Designing an antibody against a Peptoniphilaceae cupin domain

The binder, an antibody Fv, covers a surface of strands and loops on a cupin domain from Peptoniphilaceae, where hydrophobic side chains lie among charged ones. All structures and effects on binding here come from a prediction model, not from measurement.

Target: MKYSVKDTSAKAHNIYESDNQVVTHLNLKAGESIPSHNSDMSVVVVIYEGEIIFTEENKDYTIKAGDIITLKPNLSHSLKALEDSKLMVIKSDLK

Starting binder: VH: QVQLVQSEAEVKKPGSSVKVSCKASGGFSRNDIISWVRQAPGQGLEWMGGIKPIRGTTNYAQKFQGRVTITADKSTSTAYMELSSLRSEDTAVYYCARSTDFLFRPGSTGLDYWGQGTLVTVSS VL: DIQMTQSPSSLSASVGDRVTITCRASQSVSFGLNWYQQKPGKAPKLLIYADDALQSGVPSRFSGSGSGTDFTLTISSLQPEDFATYYCQQSLELPFTFGQGTKVEIK

Numbering is sequential along each chain. Binder residues are marked heavy or light, and unmarked residues are the target's. At the outset, heavy CDR-H3 lies across T24, L26 and H37, CDR-H2 faces the acidic D40 and D93, and the light chain surrounds K11. Each trial is compared with the reference, the best design so far.

Trial 1. Do heavy S29->R, heavy D101->Y and light D52->Q reduce predicted affinity?

Result: Yes, greatly. Heavy S29 grazed D19, heavy D101 sat near the like-charged D40, and light D52 touched A10 and hydrogen-bonded to the K11 backbone. The variant cannot be placed reliably, so its contacts offer no explanation.

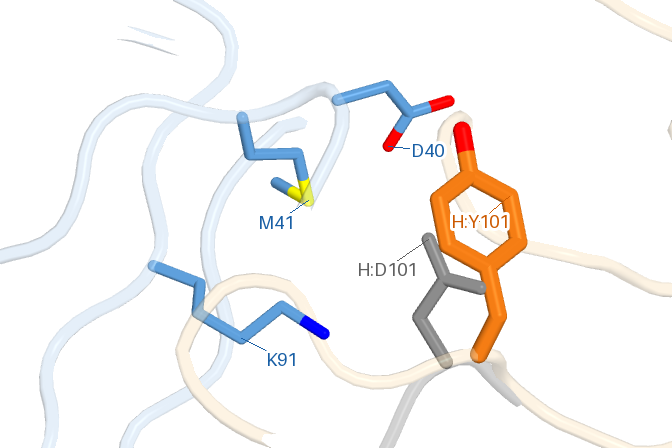
Heavy D101->Y near D40, M41 and K91, with the variant laid onto the earlier pose (old side chain gray, new orange, target blue). In every panel, a dashed line is a polar contact in that particular model; the text follows the consensus of the predictions, so the two can differ.

Trial 2. Is the predicted effect of heavy R105->Y, light Y49->D and light D52->E positive, negative or null?

Result: Probably negative. Heavy 105 stays marginal near H37, and light 49 loses its faint contact with A12 to N14. Light E52 still touches K11 but gives up A10 and the backbone hydrogen bond, a possible cost.

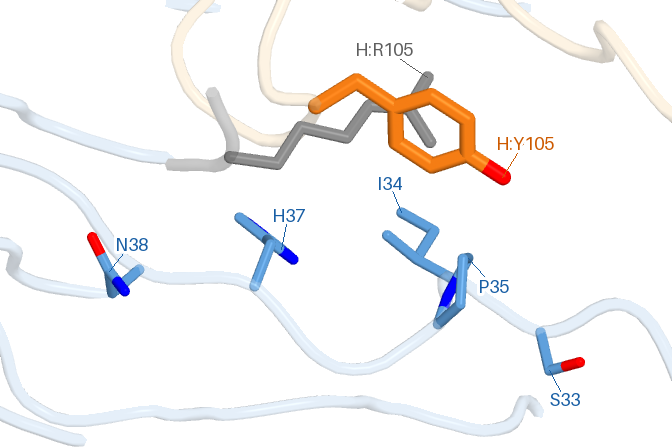
Heavy R105->Y near P35, H37 and N38.

Trial 3. Does heavy R105->S leave the target more firmly bound in the model?

Result: No, about as firmly. Arginine only brushed H37 and N38, whereas serine meets S39 and bonds backbone to backbone with N38. Heavy L103 loses T24, perhaps offsetting this.

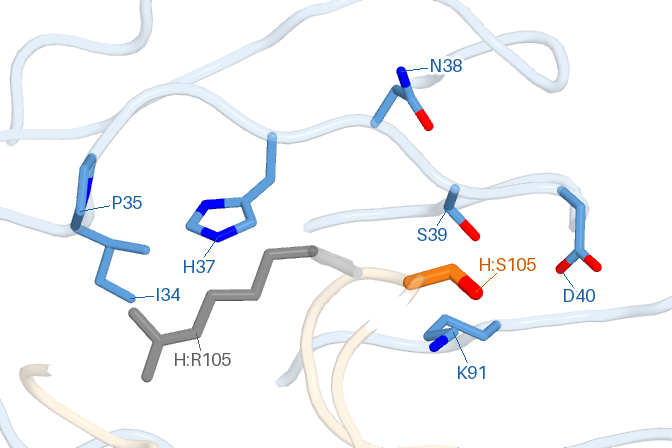
Heavy R105->S near H37, N38 and S39.

Trial 4. Do heavy R30->S, N31->H and R105->D reduce predicted binding?

Result: No, they increase it greatly, and this becomes the reference. Heavy S30 trades a salt bridge with D93 for a hydrogen bond, binds the D19 backbone and removes a positive charge near K95. Heavy H31 keeps the bond to the S18 backbone while adding E17, V22 and M41. Heavy D105 bonds to the N38 and D40 backbones despite the nearby negative charge. Heavy R98 also pairs with E17. No single substitution can take the credit.

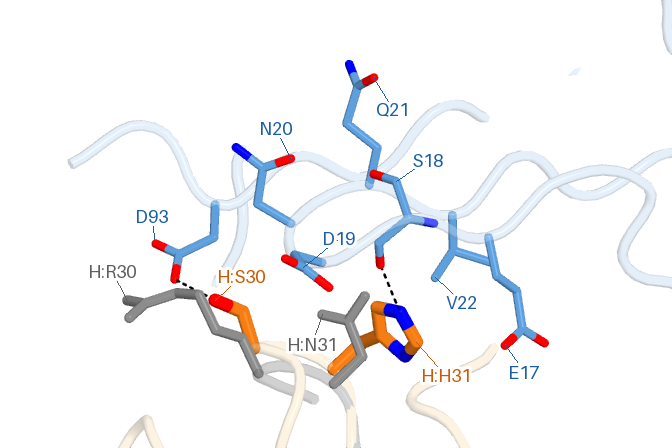
Heavy N31->H and R30->S near S18, D19, V22 and D93.

Trial 5. Does heavy H31->V reduce predicted affinity?

Result: No, it raises it, and valine is carried forward. This CDR-H1 position gives up the S18 hydrogen bond and nestles against N20, Q21 and V22, while heavy T100 reaches E17. A compact nonpolar group seems to suit the patch around V22.

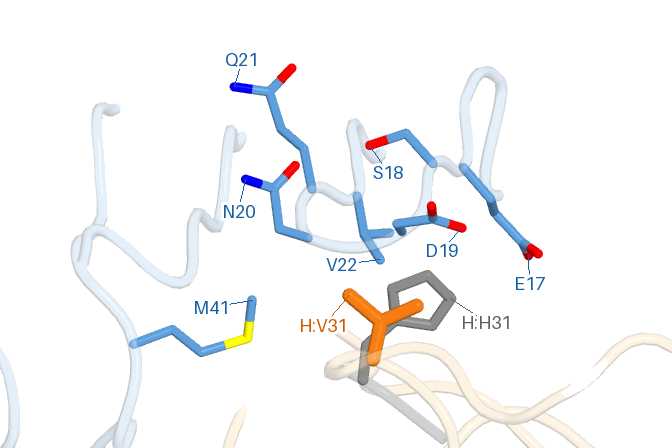
Heavy H31->V near N20, Q21 and V22.

Trial 6. Is the predicted effect of heavy V31->I positive, negative or null?

Result: Negative. Isoleucine holds none of valine's contacts, and heavy R55 and D101 lose M41. Since the larger histidine did make contact, shape may matter more than size alone.

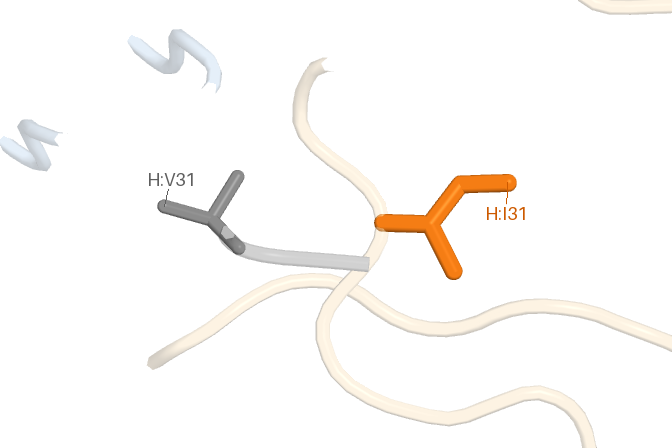
Heavy V31->I, with the old binder laid onto the new pose and no target residue close enough to draw.

Trial 7. With heavy S29->N, heavy S30->R and light A50->G, is the target predicted to be held more firmly?

Result: No, about as firmly, so the reference stands. Heavy N29 still touches D19, and light G50 eases away from A12. Heavy R30 keeps the D19 backbone bond and forms a salt bridge with D93, suggesting that either serine or arginine can serve here.

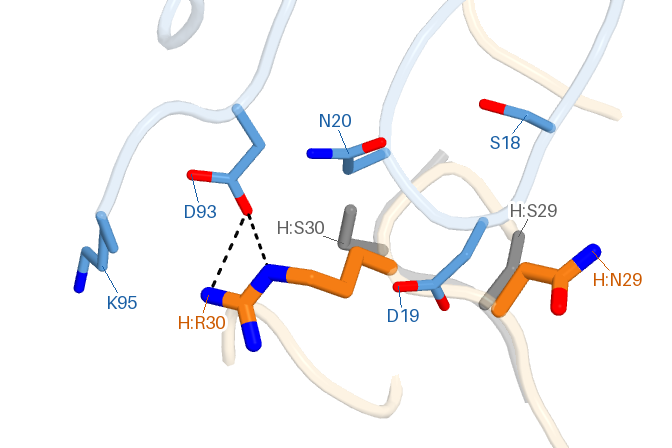
Heavy S30->R and S29->N near D19, N20 and D93.

Trial 8. Do heavy S29->R, heavy D105->S and light Y49->L reduce predicted binding?

Result: No, binding roughly holds. Heavy R29 gains a salt bridge with E17 as heavy R98 loses its own. Heavy S105 exchanges aspartate's contacts with N38 to D40 and salt bridge with K91 for a hydrogen bond to K91. Light L49 lets go of H13 and N14. These contacts appear replaceable, and nothing is carried forward.

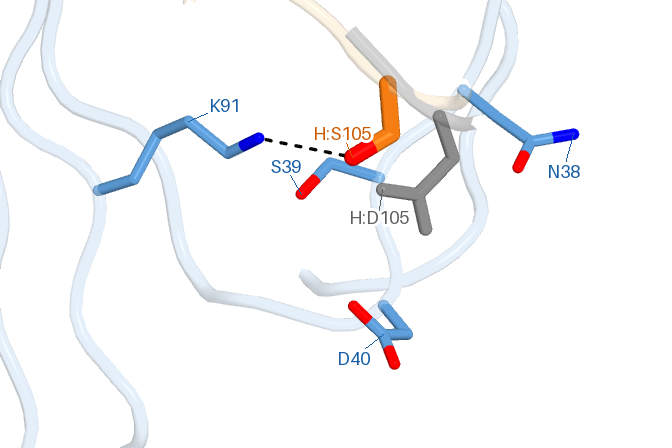
Heavy D105->S near N38, D40 and K91.

Trial 9. Do heavy V31->K, heavy F104->L and light Y49->S reduce predicted affinity?

Result: Yes, sharply. Heavy K31 leaves N20 and Q21 and pairs with E17, which heavy R98 loses. Heavy L104 retains I34 and H37, while light S49 releases H13 and N14. A long, charged side chain may fit valine's site poorly, though it is not tested alone.

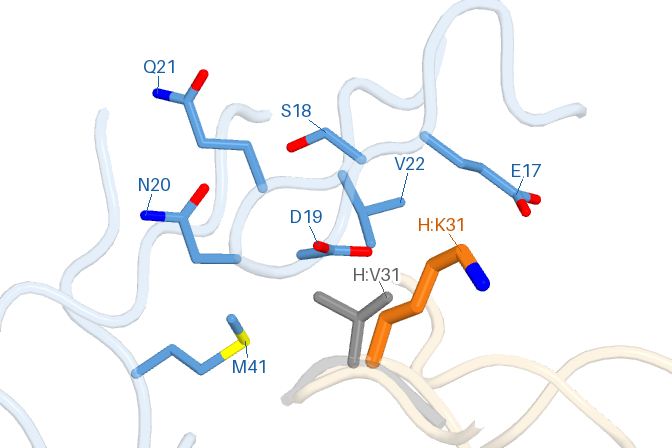
Heavy V31->K near E17, S18 and V22.

Trial 10. Is the predicted effect of heavy D101->Y, heavy F102->G and light F31->Y positive, negative or null?

Result: Positive, and all three join the reference. Aspartate at heavy 101 paired with K91 but sat near the like-charged D40. Tyrosine instead hydrogen-bonds to D40, lies against V22, M41 and K91, and bonds to N14 through its backbone. Heavy G102 sheds A12, N14 and T24 but keeps its backbone bond to K91. Light Y31 swaps L28 for A12. Glycine may make room for the new ring, which could help explain the contrast with trial 1.

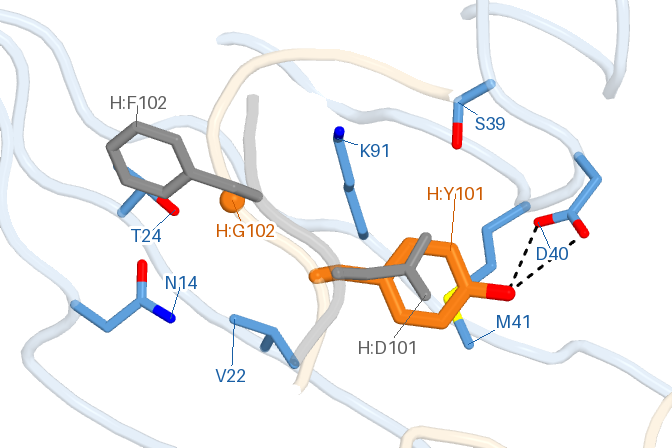
Heavy D101->Y and F102->G near V22, T24, D40, M41 and K91.

Trial 11. Do heavy S30->F, T100->S and Y101->L leave the target more firmly bound in the model?

Result: No, far less firmly. Heavy F30 touches D19, N20, M41 and D93 without serine's hydrogen bonds, and heavy V31 loses N20 and Q21. Heavy S100 gains a hydrogen bond to E17, but heavy L101 only skims N14 and M41. Losing tyrosine's broad contact plausibly contributes.

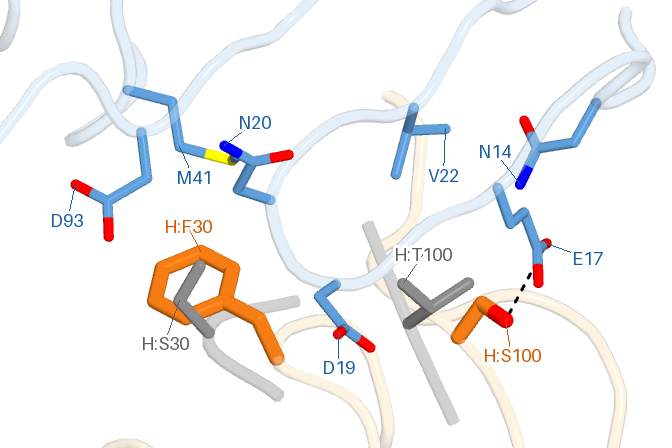
Heavy S30->F and T100->S near E17, D19 and D93.

Trial 12. Does light S30->T reduce predicted binding?

Result: No, it stays about level. Serine had no lasting contact and threonine merely grazes K11, so this CDR-L1 position seems peripheral. Serine stays.

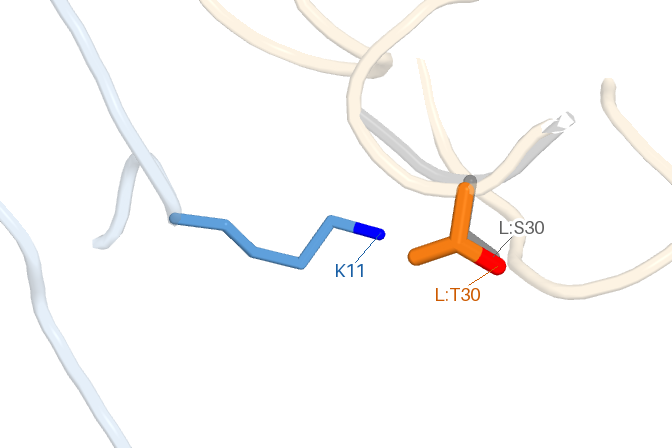
Light S30->T near K11.

Trial 13. Do heavy V31->N, heavy R55->N and light Y31->S reduce predicted affinity?

Result: Yes, greatly, and the binder shifts on the target. Heavy N31 replaces the contacts around V22 with a bond to the S18 backbone. Heavy N55 forfeits the salt bridges to D40 and D93, and light S31 scarcely reaches K11 and I34. Several sites weaken together, so their shares are unknown.

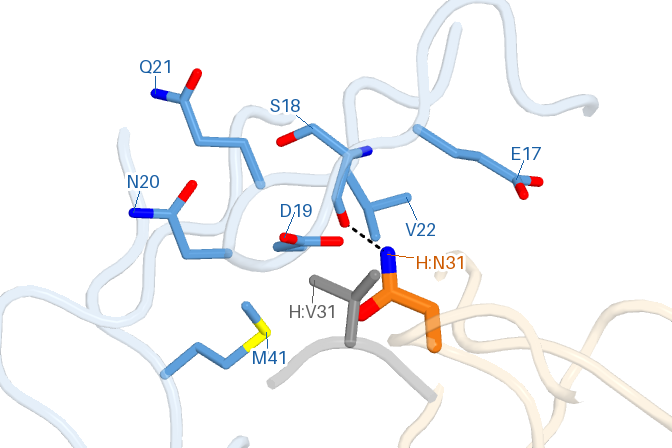
Heavy V31->N near S18, N20 and V22.

Trial 14. Is the predicted effect of heavy K52->R positive, negative or null?

Result: Negative. Both residues form a salt bridge with D40, so charge does not explain it. Heavy V31 loses E17 and heavy Y101 loses N14, although other contacts appear. The bulkier arginine may disturb neighboring loops.

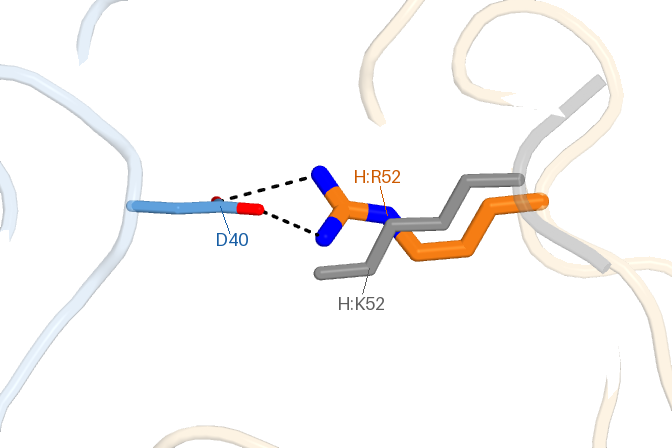
Heavy K52->R near D40.

Trial 15. With heavy Y101->H, light Y31->F and light D52->Q, is the target predicted to be held more firmly?

Result: No, much less firmly. Heavy H101 keeps M41 and the D40 hydrogen bond but loses N14, V22 and K91, perhaps because its ring is smaller. Light F31 matches tyrosine's contacts. Light Q52 keeps the K11 backbone bond but no longer rests against that residue, and light D51 loses its salt bridge to K11.

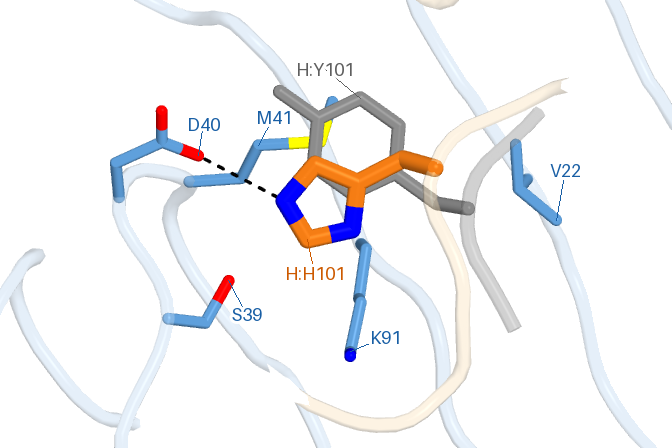
Heavy Y101->H near V22, D40, M41 and K91.

Trial 16. Does heavy S30->A reduce predicted binding?

Result: No, binding roughly holds, and the reference is unchanged. Alanine loses the hydroxyl's hydrogen bonds but still touches D93 and bonds backbone to backbone with D19. The hydroxyl appears dispensable.

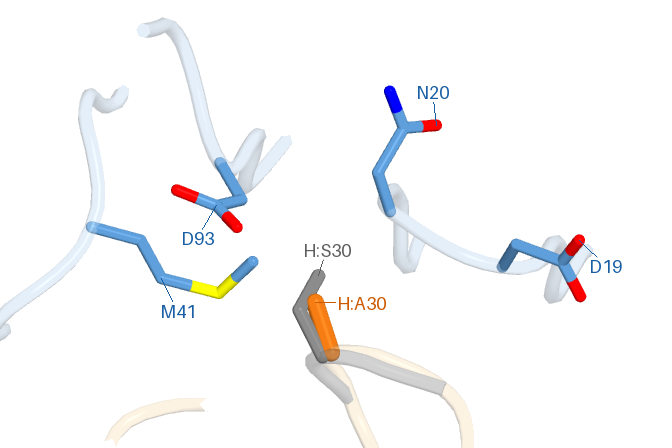
Heavy S30->A near D19 and D93.

The best design is that of trial 10, predicted to bind far better than the start. It carries heavy R30->S, N31->V, D101->Y, F102->G and R105->D, plus light F31->Y.

Final binder: VH: QVQLVQSEAEVKKPGSSVKVSCKASGGFSSVDIISWVRQAPGQGLEWMGGIKPIRGTTNYAQKFQGRVTITADKSTSTAYMELSSLRSEDTAVYYCARSTYGLFDPGSTGLDYWGQGTLVTVSS VL: DIQMTQSPSSLSASVGDRVTITCRASQSVSYGLNWYQQKPGKAPKLLIYADDALQSGVPSRFSGSGSGTDFTLTISSLQPEDFATYYCQQSLELPFTFGQGTKVEIK

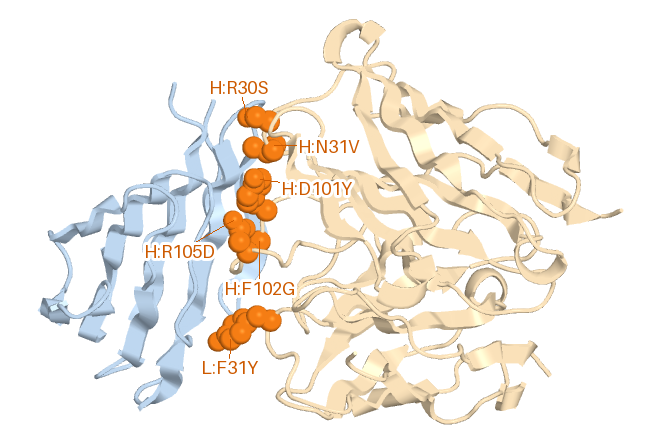
The final complex, with the target pale blue, the binder pale orange and side chains that differ from the start as orange spheres.

The predictions favor a compact valine at heavy 31 against N20 to V22, and tyrosine at heavy 101, alongside glycine at heavy 102, spanning V22, D40, M41 and K91. They favor lysine at heavy 52 and, less directly, arginine at heavy 55, facing the acidic patch of D40 and D93. Hydrophobic heavy L103 and F104 cover L26, I34 and H37, while an aromatic ring at light 31 and aspartates at light 51 and 52 hold the K11 region. Heavy 30, heavy 105 and light 30 allow some variety.

The predictions disfavor isoleucine at heavy 31 and arginine at heavy 52, conservative as both look. On the weaker evidence of combined substitutions, they also argue against lysine or asparagine at heavy 31, leucine or histidine at heavy 101, and replacing light D52.